The target is an HTH arsR-type domain-containing protein from Bacillota, and the sequence shown may be only one domain of it.

Target sequence: MPKNETIDHEALIKSVSAALPPEETIDLMTNMLKTFGDKTRAKILYALFESELRVLDIASILNMSQSSVSHQLRALKEAKLVKNRKVGKEVIYSLADEHIIRIFRLVLEHVTESNYLK

Starting binder: HLSKAARRVLGAQSYLFGLADYIAFNYVEDEEDEKIIDKLEDFLEKVEDKLDADAAADGDDDDEEYDELYDRLDDAEDFLDRRFFQ

Computed backbone of the complex, before any changes:
């Protein structure tokens, strides 16, 4: 005798509730997203997505002062979104790692394709 | 509209802003080191204020003054190299 299956919303609610991440994980996720959400920082991240750059280069590209760029880069570096390295008489900034590059690429794809272009 | 001397200072300033951040993250261990980096950044901001003022003005840049500033930036670089990289 076949039996019909019915979705139990009470069981579904319990399952989804148990799968929610801890508050600490939620805090880390939201703090990262808030850092991405600043327009000036997003422009810096986009410039670095295209190429490794010096402070002077970023300042010229974004029409900002070098001190303002340096301040923003330090904040981004503290948030682990960018890194720098010293090469001779230059300090060069880039996106921190492959995870940051992939996240930025996906955001760009999402907002420039599909449902946003209709 | 900046002279060649002023543009050379812009390049040195770019390097020193980056170097200050690099040292602050990797090499600063105590309050004295923090003060050194803070003083350097204060100096760089004053140099930037001069560059901004001269770019907005309609007069000629003082190349001798910018050459002296470049020498001071180069001295600061040498000091940082000895203090943090020796």
């Amino acid at each position: 005798m076949p039996k019909n299956e019915t979705i139990d919303h009470e069981a579904l609610i319990k399952s989804v509730s148990a799968a929610l991440p801890p508050e600490e994980t939620i805090d880390l996720m939201t703090n990262m997203l808030k850092t991405f959400g600043d327009k000036t920082r997003a422009k810096i991240l986009y410039a670095l997505f295209e190429s490794e750059l010096r402070v002077l280069d970023i300042a010229s590209i974004l029409n900002m002062s070098q001190s303002s760029v340096s301040h923003q880069l330090r904040a981004l570096k503290e948030a682990k979104l960018v890194k720098n390295r010293k090469v001779g008489k230059e300090v060069i900034y880039s996106l921190a790692d492959e995870h940051i590059i992939r996240i930025f690429r996906l955001v760009l794809e999402h907002v420039t394709e599909s449902n946003y272009l209709k | 509209h900046l002279s060649k001397a002023a543009r050379r200072v812009l390049g040195a300033q770019s390097y020193l802003f980056g170097l200050a951040d690099y040292i602050a993250f990797n090499y600063v261990e105590d309050e004295e080191d923090e003060k050194i980096i803070d003083k350097l950044e204060d100096f760089l901001e004053k140099v930037e204020d001069k560059l901004d003022a001269d770019a907005a003005a309609d007069g000629d840049d003082d190349d001798e003054e910018y050459d002296e500033l470049y020498d001071r930036l180069d001295d600061a670089e040498d000091f940082l190299d000895r203090r943090f990289f020796q």

Every structure and every binding effect described here is computed, not measured in a laboratory.

Problem: E77 sits on helix 3 of the binder. What happens when it gives way to aspartate, the same charge on a shorter side chain, as E77D?

Solution: E77D is predicted to improve binding, and it becomes the running best. The contacts do not say why. In the starting design, E77 lies against the target's K89 and forms a salt bridge with it, and D77 does both as well. The negative charge suits a lysine in either case, so the source of the gain stays open.

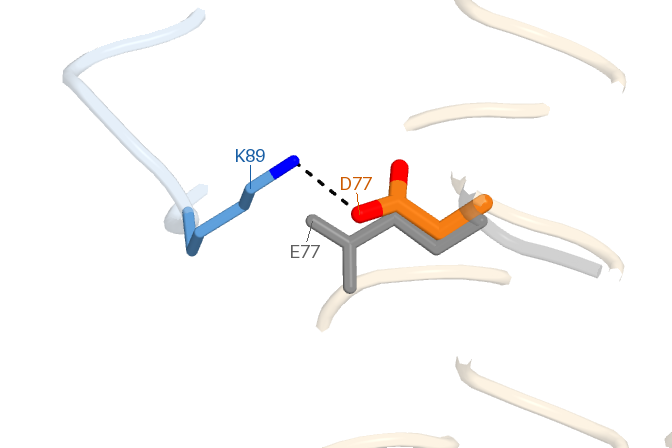
Close-up of E77D, with the old side chain in gray, the new one in orange and the target's K89 in blue. Here and below, any dashes link polar atoms that lie close in one sampled model; the discussion ignores those that don't recur across predictions.

Problem: Q13 is on helix 1. Can a greasy side chain of similar length replace this polar one, as Q13L?

Solution: Q13L underperforms in silico by a wide margin, so the E77D design remains the running best. Q13 rests against the target's Q66, one polar side chain beside another. With leucine, the model settles on no reliable placement of the binder, so there are no new contacts to read. Leucine cannot offer the polar group that glutamine does, which may be part of the trouble.

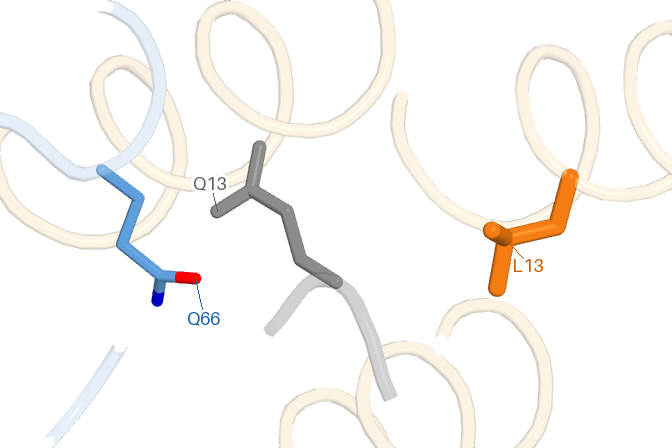
Close-up of Q13L, with the variant laid onto the earlier design's pose beside the target's Q66.

Problem: G11, also on helix 1, has no side chain beyond a hydrogen. What does an acidic one do there, as G11D?

Solution: G11D is superior by the score, and it is carried forward on top of E77D. G11 makes only slight contact with the target's L56, whereas D11 forms a salt bridge with the target's R54. Nearby, F17 gains contact with V55, while Q13 loses its contact with Q66 and E48 its contact with S67. The pairing of opposite charges may help, but the edit also removes a flexible glycine from a helix, so the salt bridge need not be the whole story.

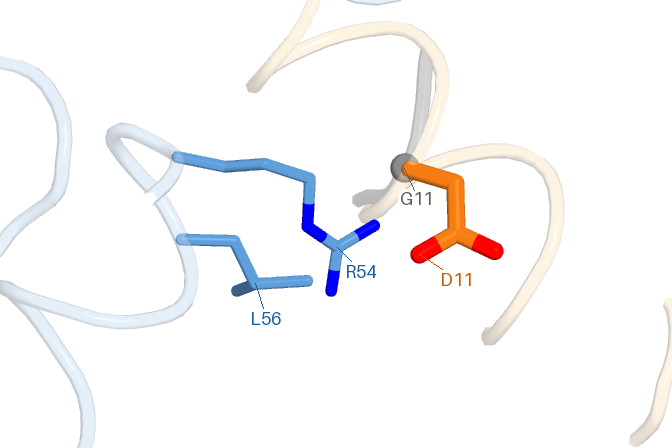
Close-up of G11D, with the target's R54 and L56 drawn.

Problem: D21 lies on helix 1. Can its acidic side chain be exchanged for a small hydrophobic one, as D21V?

Solution: D21V is computed to be strongly unfavorable, and the running best stays as it was. In that design, D21 forms salt bridges with the target's R74 and K77, hydrogen-bonds to N84 and Y93, and lies against R74; its backbone also hydrogen-bonds to K77. With valine, the binder has no dependable predicted placement. Valine has neither charge nor polarity to offer these partners, which probably accounts for much of the loss.

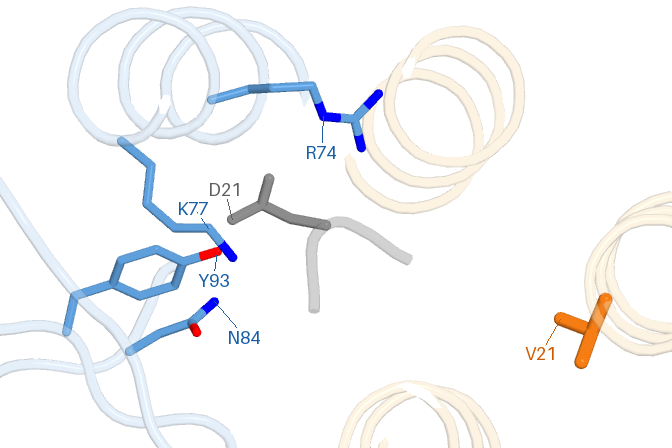
Close-up of D21V, with the variant laid onto the earlier design's pose near the target's R74, K77, N84 and Y93.

Problem: F17 is an aromatic residue on helix 1. Does a flexible, unbranched hydrophobic side chain serve as well, as F17M?

Solution: F17M is predicted to impair binding severely and is not kept. F17 touches the target's V55, Q66, S67 and S70; M17 reaches only S67 and S70. The change spreads, too: L10 and S14 lose their backbone hydrogen bonds to Q66, and D11 loses its salt bridge with R54. New contacts appear, including a hydrogen bond from S14 to Q66, yet they do not make up the difference. Methionine is hydrophobic but not aromatic, so the flat ring itself may matter here.

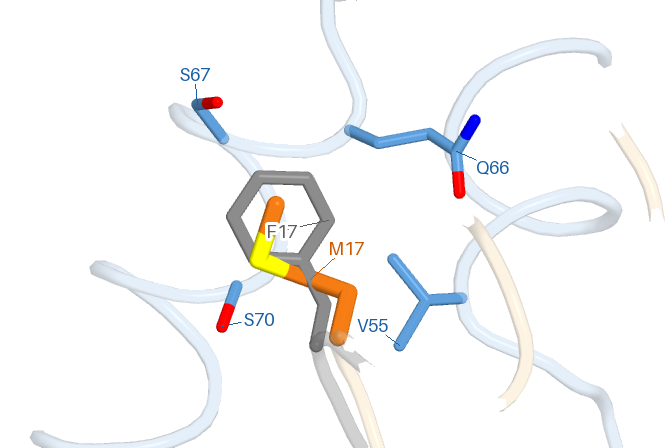
Close-up of F17M, with the target's V55, Q66, S67 and S70 drawn.

Problem: E41 is on helix 2. Can a large aromatic side chain take the place of this acidic one, as E41Y?

Solution: E41Y is far inferior by the score, leaving the running best unchanged. E41 forms a salt bridge with the target's R74. Y41 still lies against that arginine, but it carries no negative charge to pair with it. Elsewhere, D11 loses its salt bridge with R54 and D21 its salt bridge with K77, although D21 gains a hydrogen bond to S70. Losing the charge pair is a likely contributor to this large predicted drop.

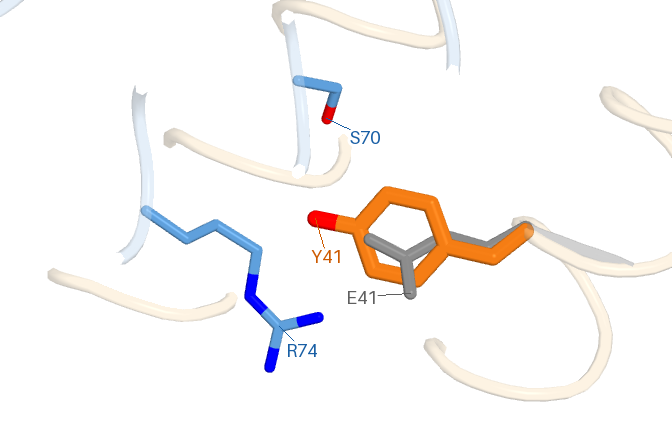
Close-up of E41Y, with the target's S70 and R74 drawn.

Problem: Back at D21 on helix 1, does a longer hydrophobic side chain fare differently, as D21L?

Solution: D21L is a large predicted loss, and the running best stands. The same set of contacts is at stake: salt bridges to the target's R74 and K77, and hydrogen bonds to N84 and Y93. Once more the model gives no trustworthy placement, so the fate of each contact is unknown. Leucine fills more space than valine but is just as uncharged, which fits the idea that this position needs something other than hydrophobic bulk.

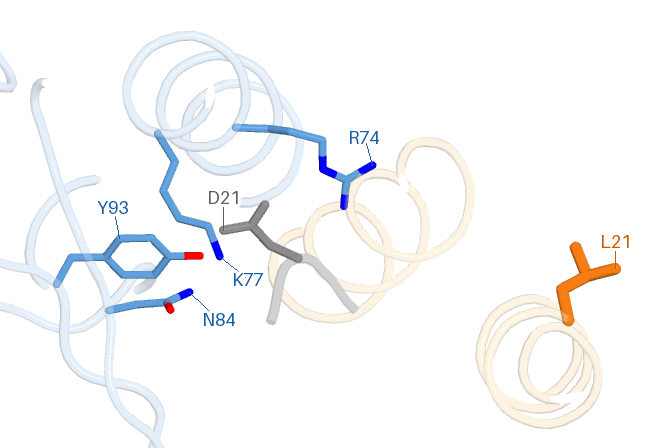
Close-up of D21L, with the variant laid onto the earlier design's pose near the target's R74, K77, N84 and Y93.

Problem: At F17 on helix 1, what does a small polar side chain do, as F17T?

Solution: F17T underperforms in silico, again by a wide margin, and is set aside. Where F17 rests firmly against the target's V55, Q66, S67 and S70, T17 makes only light contact with V55, Q66 and S70. L10 loses its backbone hydrogen bond to Q66, D11 its salt bridge with R54, and the side chain of S14 its hydrogen bond to the backbone of L56. Threonine is probably too small to cover the surface that phenylalanine covers.

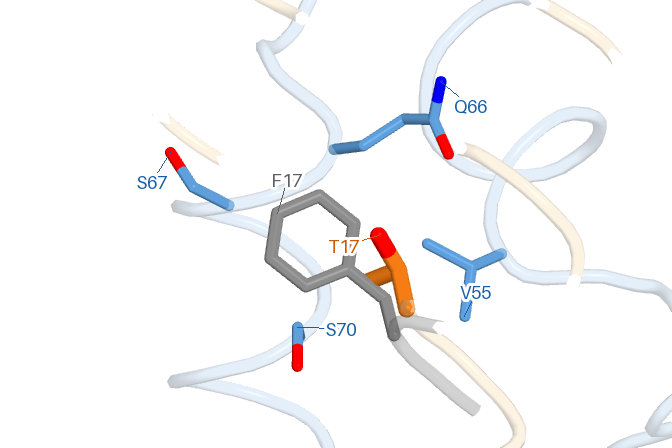
Close-up of F17T, with the target's V55, Q66, S67 and S70 drawn.

Problem: Asparagine is nearly the same size as aspartate and still polar, but it has no charge. Is that enough at D21, as D21N?

Solution: D21N is computed to be strongly unfavorable, so the running best does not change. N21 does find partners: its side chain hydrogen-bonds to the target's S70, both side chain and backbone, and to R74. Gone are the salt bridges to R74 and K77 and the hydrogen bonds to N84 and Y93. D11 also loses its salt bridge with R54. Because size and polarity are largely preserved, this replacement points to the negative charge as what matters most at this position.

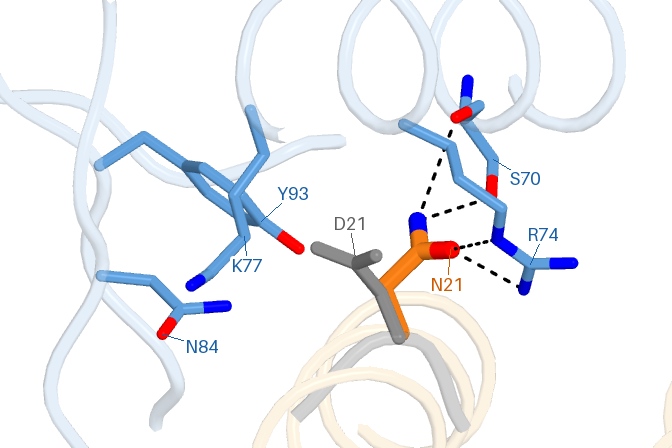
Close-up of D21N, with the target's S70, R74, K77, N84 and Y93 drawn.

Problem: S14 is a small polar residue on helix 1. Does a larger polar one fit, as S14N?

Solution: S14N is predicted to impair binding badly, and it is not carried forward. The side chain of S14 hydrogen-bonds to the backbone of the target's L56 and lies against that residue, while the backbone of S14 hydrogen-bonds to Q66. With asparagine, the model finds no binding arrangement it can support. Asparagine is polar as well, so its greater size is the likelier problem, though a single variant cannot prove that.

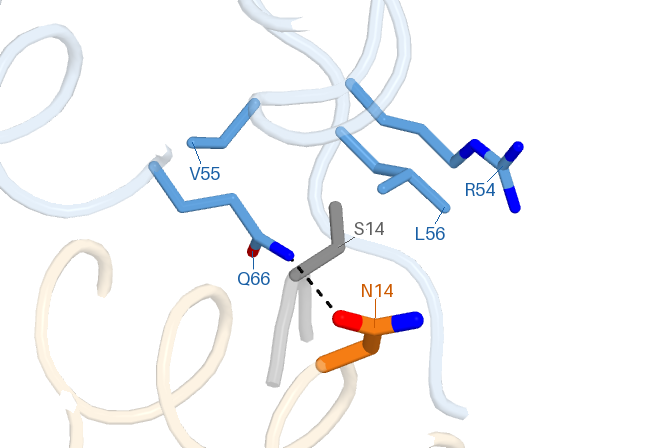
Close-up of S14N, with the target's R54, V55, L56 and Q66 drawn.

Problem: D11, now part of the running best, sits on helix 1. What if its side chain is cut back to a methyl group, as D11A?

Solution: D11A makes no real difference by the score, and the running best keeps its aspartate. D11 forms a salt bridge with the target's R54; A11 has no lasting contact with the target at all. The salt bridge therefore seems to add little to the prediction. What D11 and A11 share is that neither is glycine, so the earlier gain from G11D may owe more to removing a flexible residue from the helix than to the new charge pair.

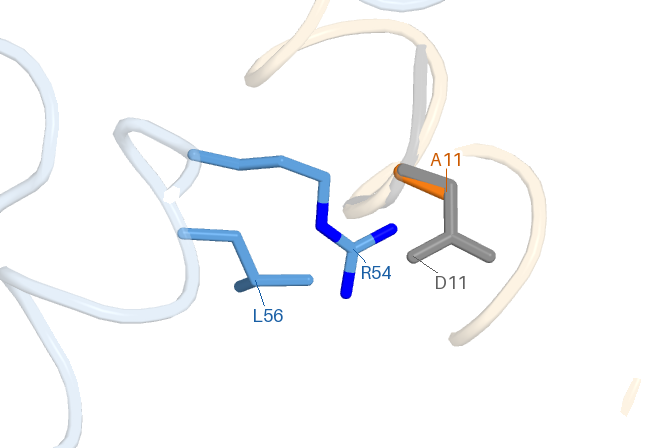
Close-up of D11A, with the target's R54 and L56 drawn.

Problem: Q13 on helix 1 can also become a shorter side chain that remains polar. How does Q13T compare?

Solution: Q13T is inferior by the score, a clear loss, and the running best holds. In this design Q13 makes only slight contact with the target's Q66, and T13 does no more. S14 gains a hydrogen bond to Q66 and E48 gains contacts with S65 and Q66, while D11 loses its salt bridge with R54. That last loss looks cheap, given D11A, so the contacts leave the result largely unexplained.

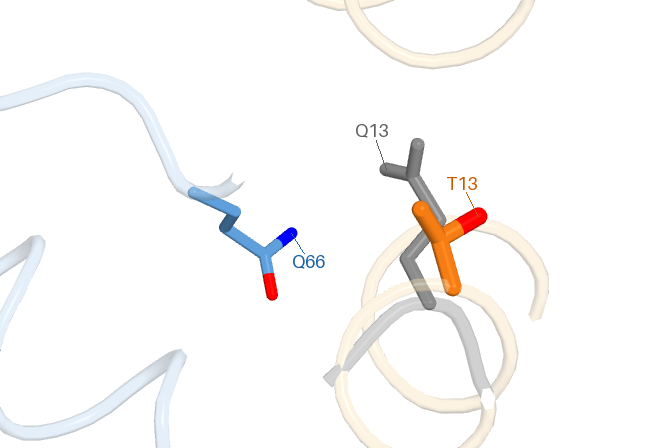
Close-up of Q13T, with the target's Q66 drawn.

Problem: F25 lies further along helix 1. Can a smaller hydrophobic side chain without a ring stand in, as F25L?

Solution: F25L is predicted to impair binding, and the running best is retained. Both F25 and L25 lie against the target's K77, so the direct contact survives. The recorded differences are elsewhere: F17 no longer touches V55, and D21 loses its salt bridge with K77. Leucine is smaller than phenylalanine and lacks its aromatic ring, which may mean it supports its neighbors less well.

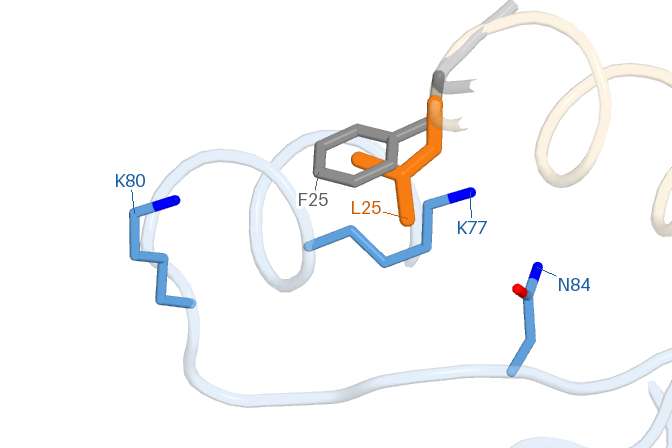
Close-up of F25L, with the target's K77, K80 and N84 drawn.

Problem: At F17, leucine keeps the hydrophobic character in a branched, ringless form. Is F17L tolerated?

Solution: F17L is a large predicted loss, and the running best is unaffected. L17 still touches the target's Q66 and S70 but gives up V55 and S67. L10 loses its backbone hydrogen bond to Q66, D11 its salt bridge with R54, and E45 its contact with S67. E48 gains contacts with S65 and Q66, without rescuing the design. Being hydrophobic is evidently not enough here, and the broad aromatic ring is the likely missing feature.

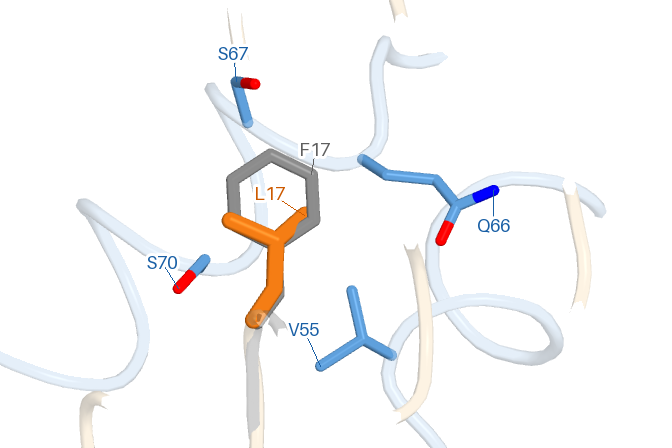
Close-up of F17L, with the target's V55, Q66, S67 and S70 drawn.

Problem: Threonine at D21 offers a hydroxyl group but no charge. Does D21T hold on to the interface?

Solution: D21T is far inferior by the score, and the running best stays in place. D21 has its salt bridges to the target's R74 and K77 and its hydrogen bonds to N84 and Y93; with threonine, no placement can be trusted, so no replacement contacts can be described. Polarity without a negative charge again appears insufficient beside two positively charged residues.

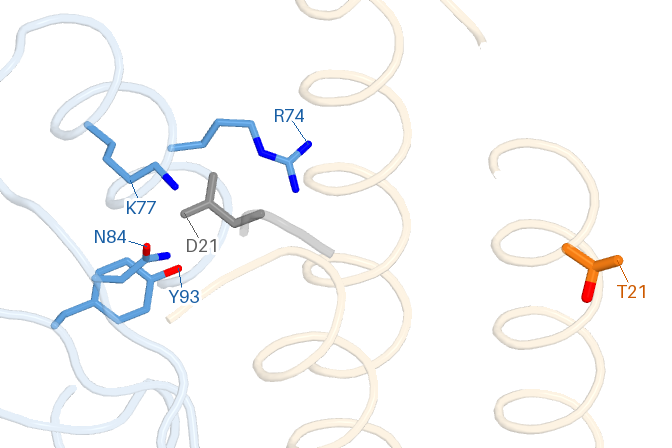
Close-up of D21T, with the variant laid onto the earlier design's pose near the target's R74, K77, N84 and Y93.

Problem: What does a long, positively charged side chain do at position 13 on helix 1, as Q13R?

Solution: Q13R underperforms in silico by a large margin and is dropped. Q13 has only a light touch on the target's Q66, and the arginine version gives no dependable pose to compare. Arginine brings both extra length and a positive charge. Either could be unwelcome on a target surface that already carries several positive residues, but the contacts cannot separate the two.

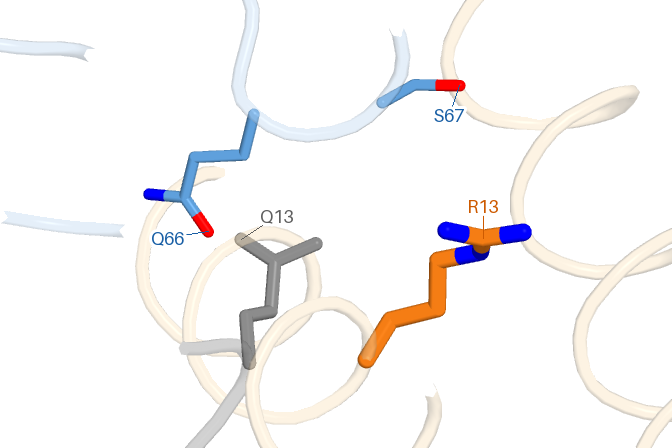
Close-up of Q13R, with the target's Q66 and S67 drawn.

Problem: N26 sits on helix 1, one residue after F25. What does a negative charge do there, as N26D?

Solution: N26D is predicted to improve binding and becomes the running best, joining E77D and G11D. Neither N26 nor D26 has a lasting contact with the target, so the contacts offer no explanation. One possibility is a general attraction between the added negative charge and the positively charged residues of the target's surface, but that remains a guess.

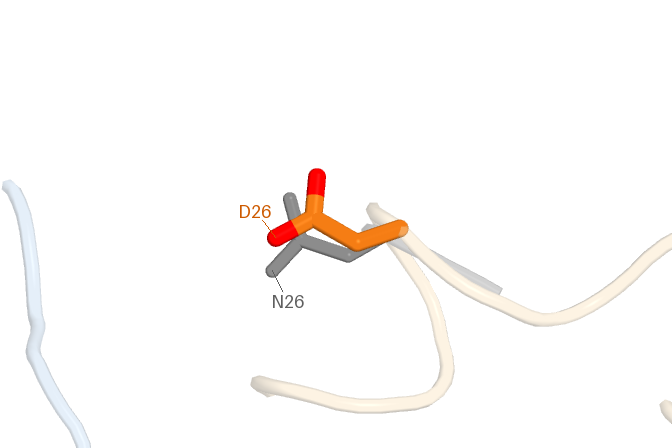
Close-up of N26D, where no target residue is close enough to be drawn.

Problem: Q13L has been tried before, when the binder had neither D11 nor D26. Does it behave differently in the present running best?

Solution: Q13L is again computed to be strongly unfavorable, and the running best is unchanged. Q13 touches the target's Q66 only lightly, yet with leucine the model once more fails to settle on a placement. The repeat shows that the two added aspartates do not make leucine acceptable. So slight a contact hardly accounts for so large a loss, and the cause remains unclear.

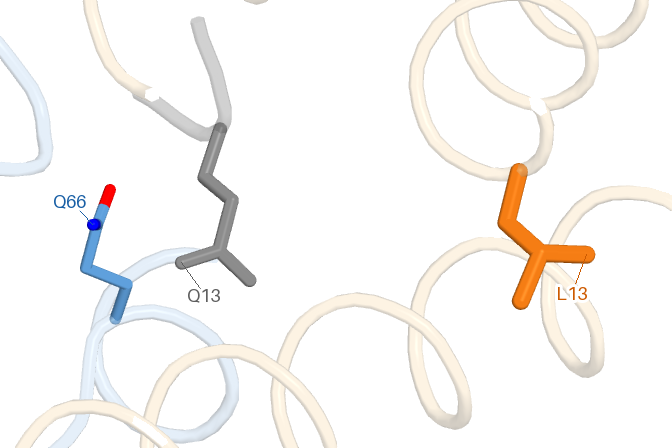
Close-up of Q13L, with the variant laid onto the earlier design's pose beside the target's Q66.

The overall best is the starting binder with G11D/N26D/E77D, which is predicted to be far better than the start.

Final binder: HLSKAARRVLDAQSYLFGLADYIAFDYVEDEEDEKIIDKLEDFLEKVEDKLDADAAADGDDDDEEYDELYDRLDDADDFLDRRFFQ

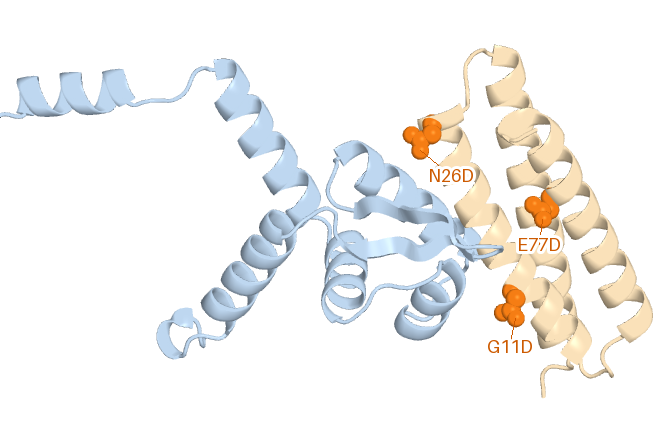
The whole final complex, with the target in pale blue, the binder in pale orange and the side chains that differ from the start as orange spheres.

What does this target want from a binder? The predictions favor a negatively charged binder face against its arginines and lysines. D21 is the clearest case: it pairs with the target's R74 and hydrogen-bonds to N84 and Y93 in the final model. Valine, leucine, threonine and asparagine all cost a great deal there, so the advice is to keep the aspartate. E41, which also pairs with R74, is best left acidic, although only tyrosine was tried in its place. At position 77, facing K89, aspartate is favored over glutamate for reasons the contacts do not reveal.

The other anchor is F17, set against the target's V55, Q66, S67 and S70. Methionine, leucine and threonine all lose heavily, so the predictions favor an aromatic ring, and phenylalanine is the only one tested. F25, near R74, K77 and E78, also does better as phenylalanine than as leucine, by a smaller margin.

S14 appears to need a small polar side chain beside L56, on the evidence of one failed asparagine. Q13 is best kept as glutamine: leucine, arginine and threonine all score worse, even though its own contact is slight. At position 11, aspartate beats glycine and alanine about equals aspartate, so avoiding glycine seems to matter more than reaching R54. Aspartate at position 26 helps without touching the target, a reminder that contacts do not explain every predicted gain.

The things to avoid, then, are uncharged replacements at D21, ringless ones at F17 and any of the tested changes at Q13. Other residues in the final interface, such as L10, Y15, Y22, E48 and F85, were never varied, so their importance is still an open question.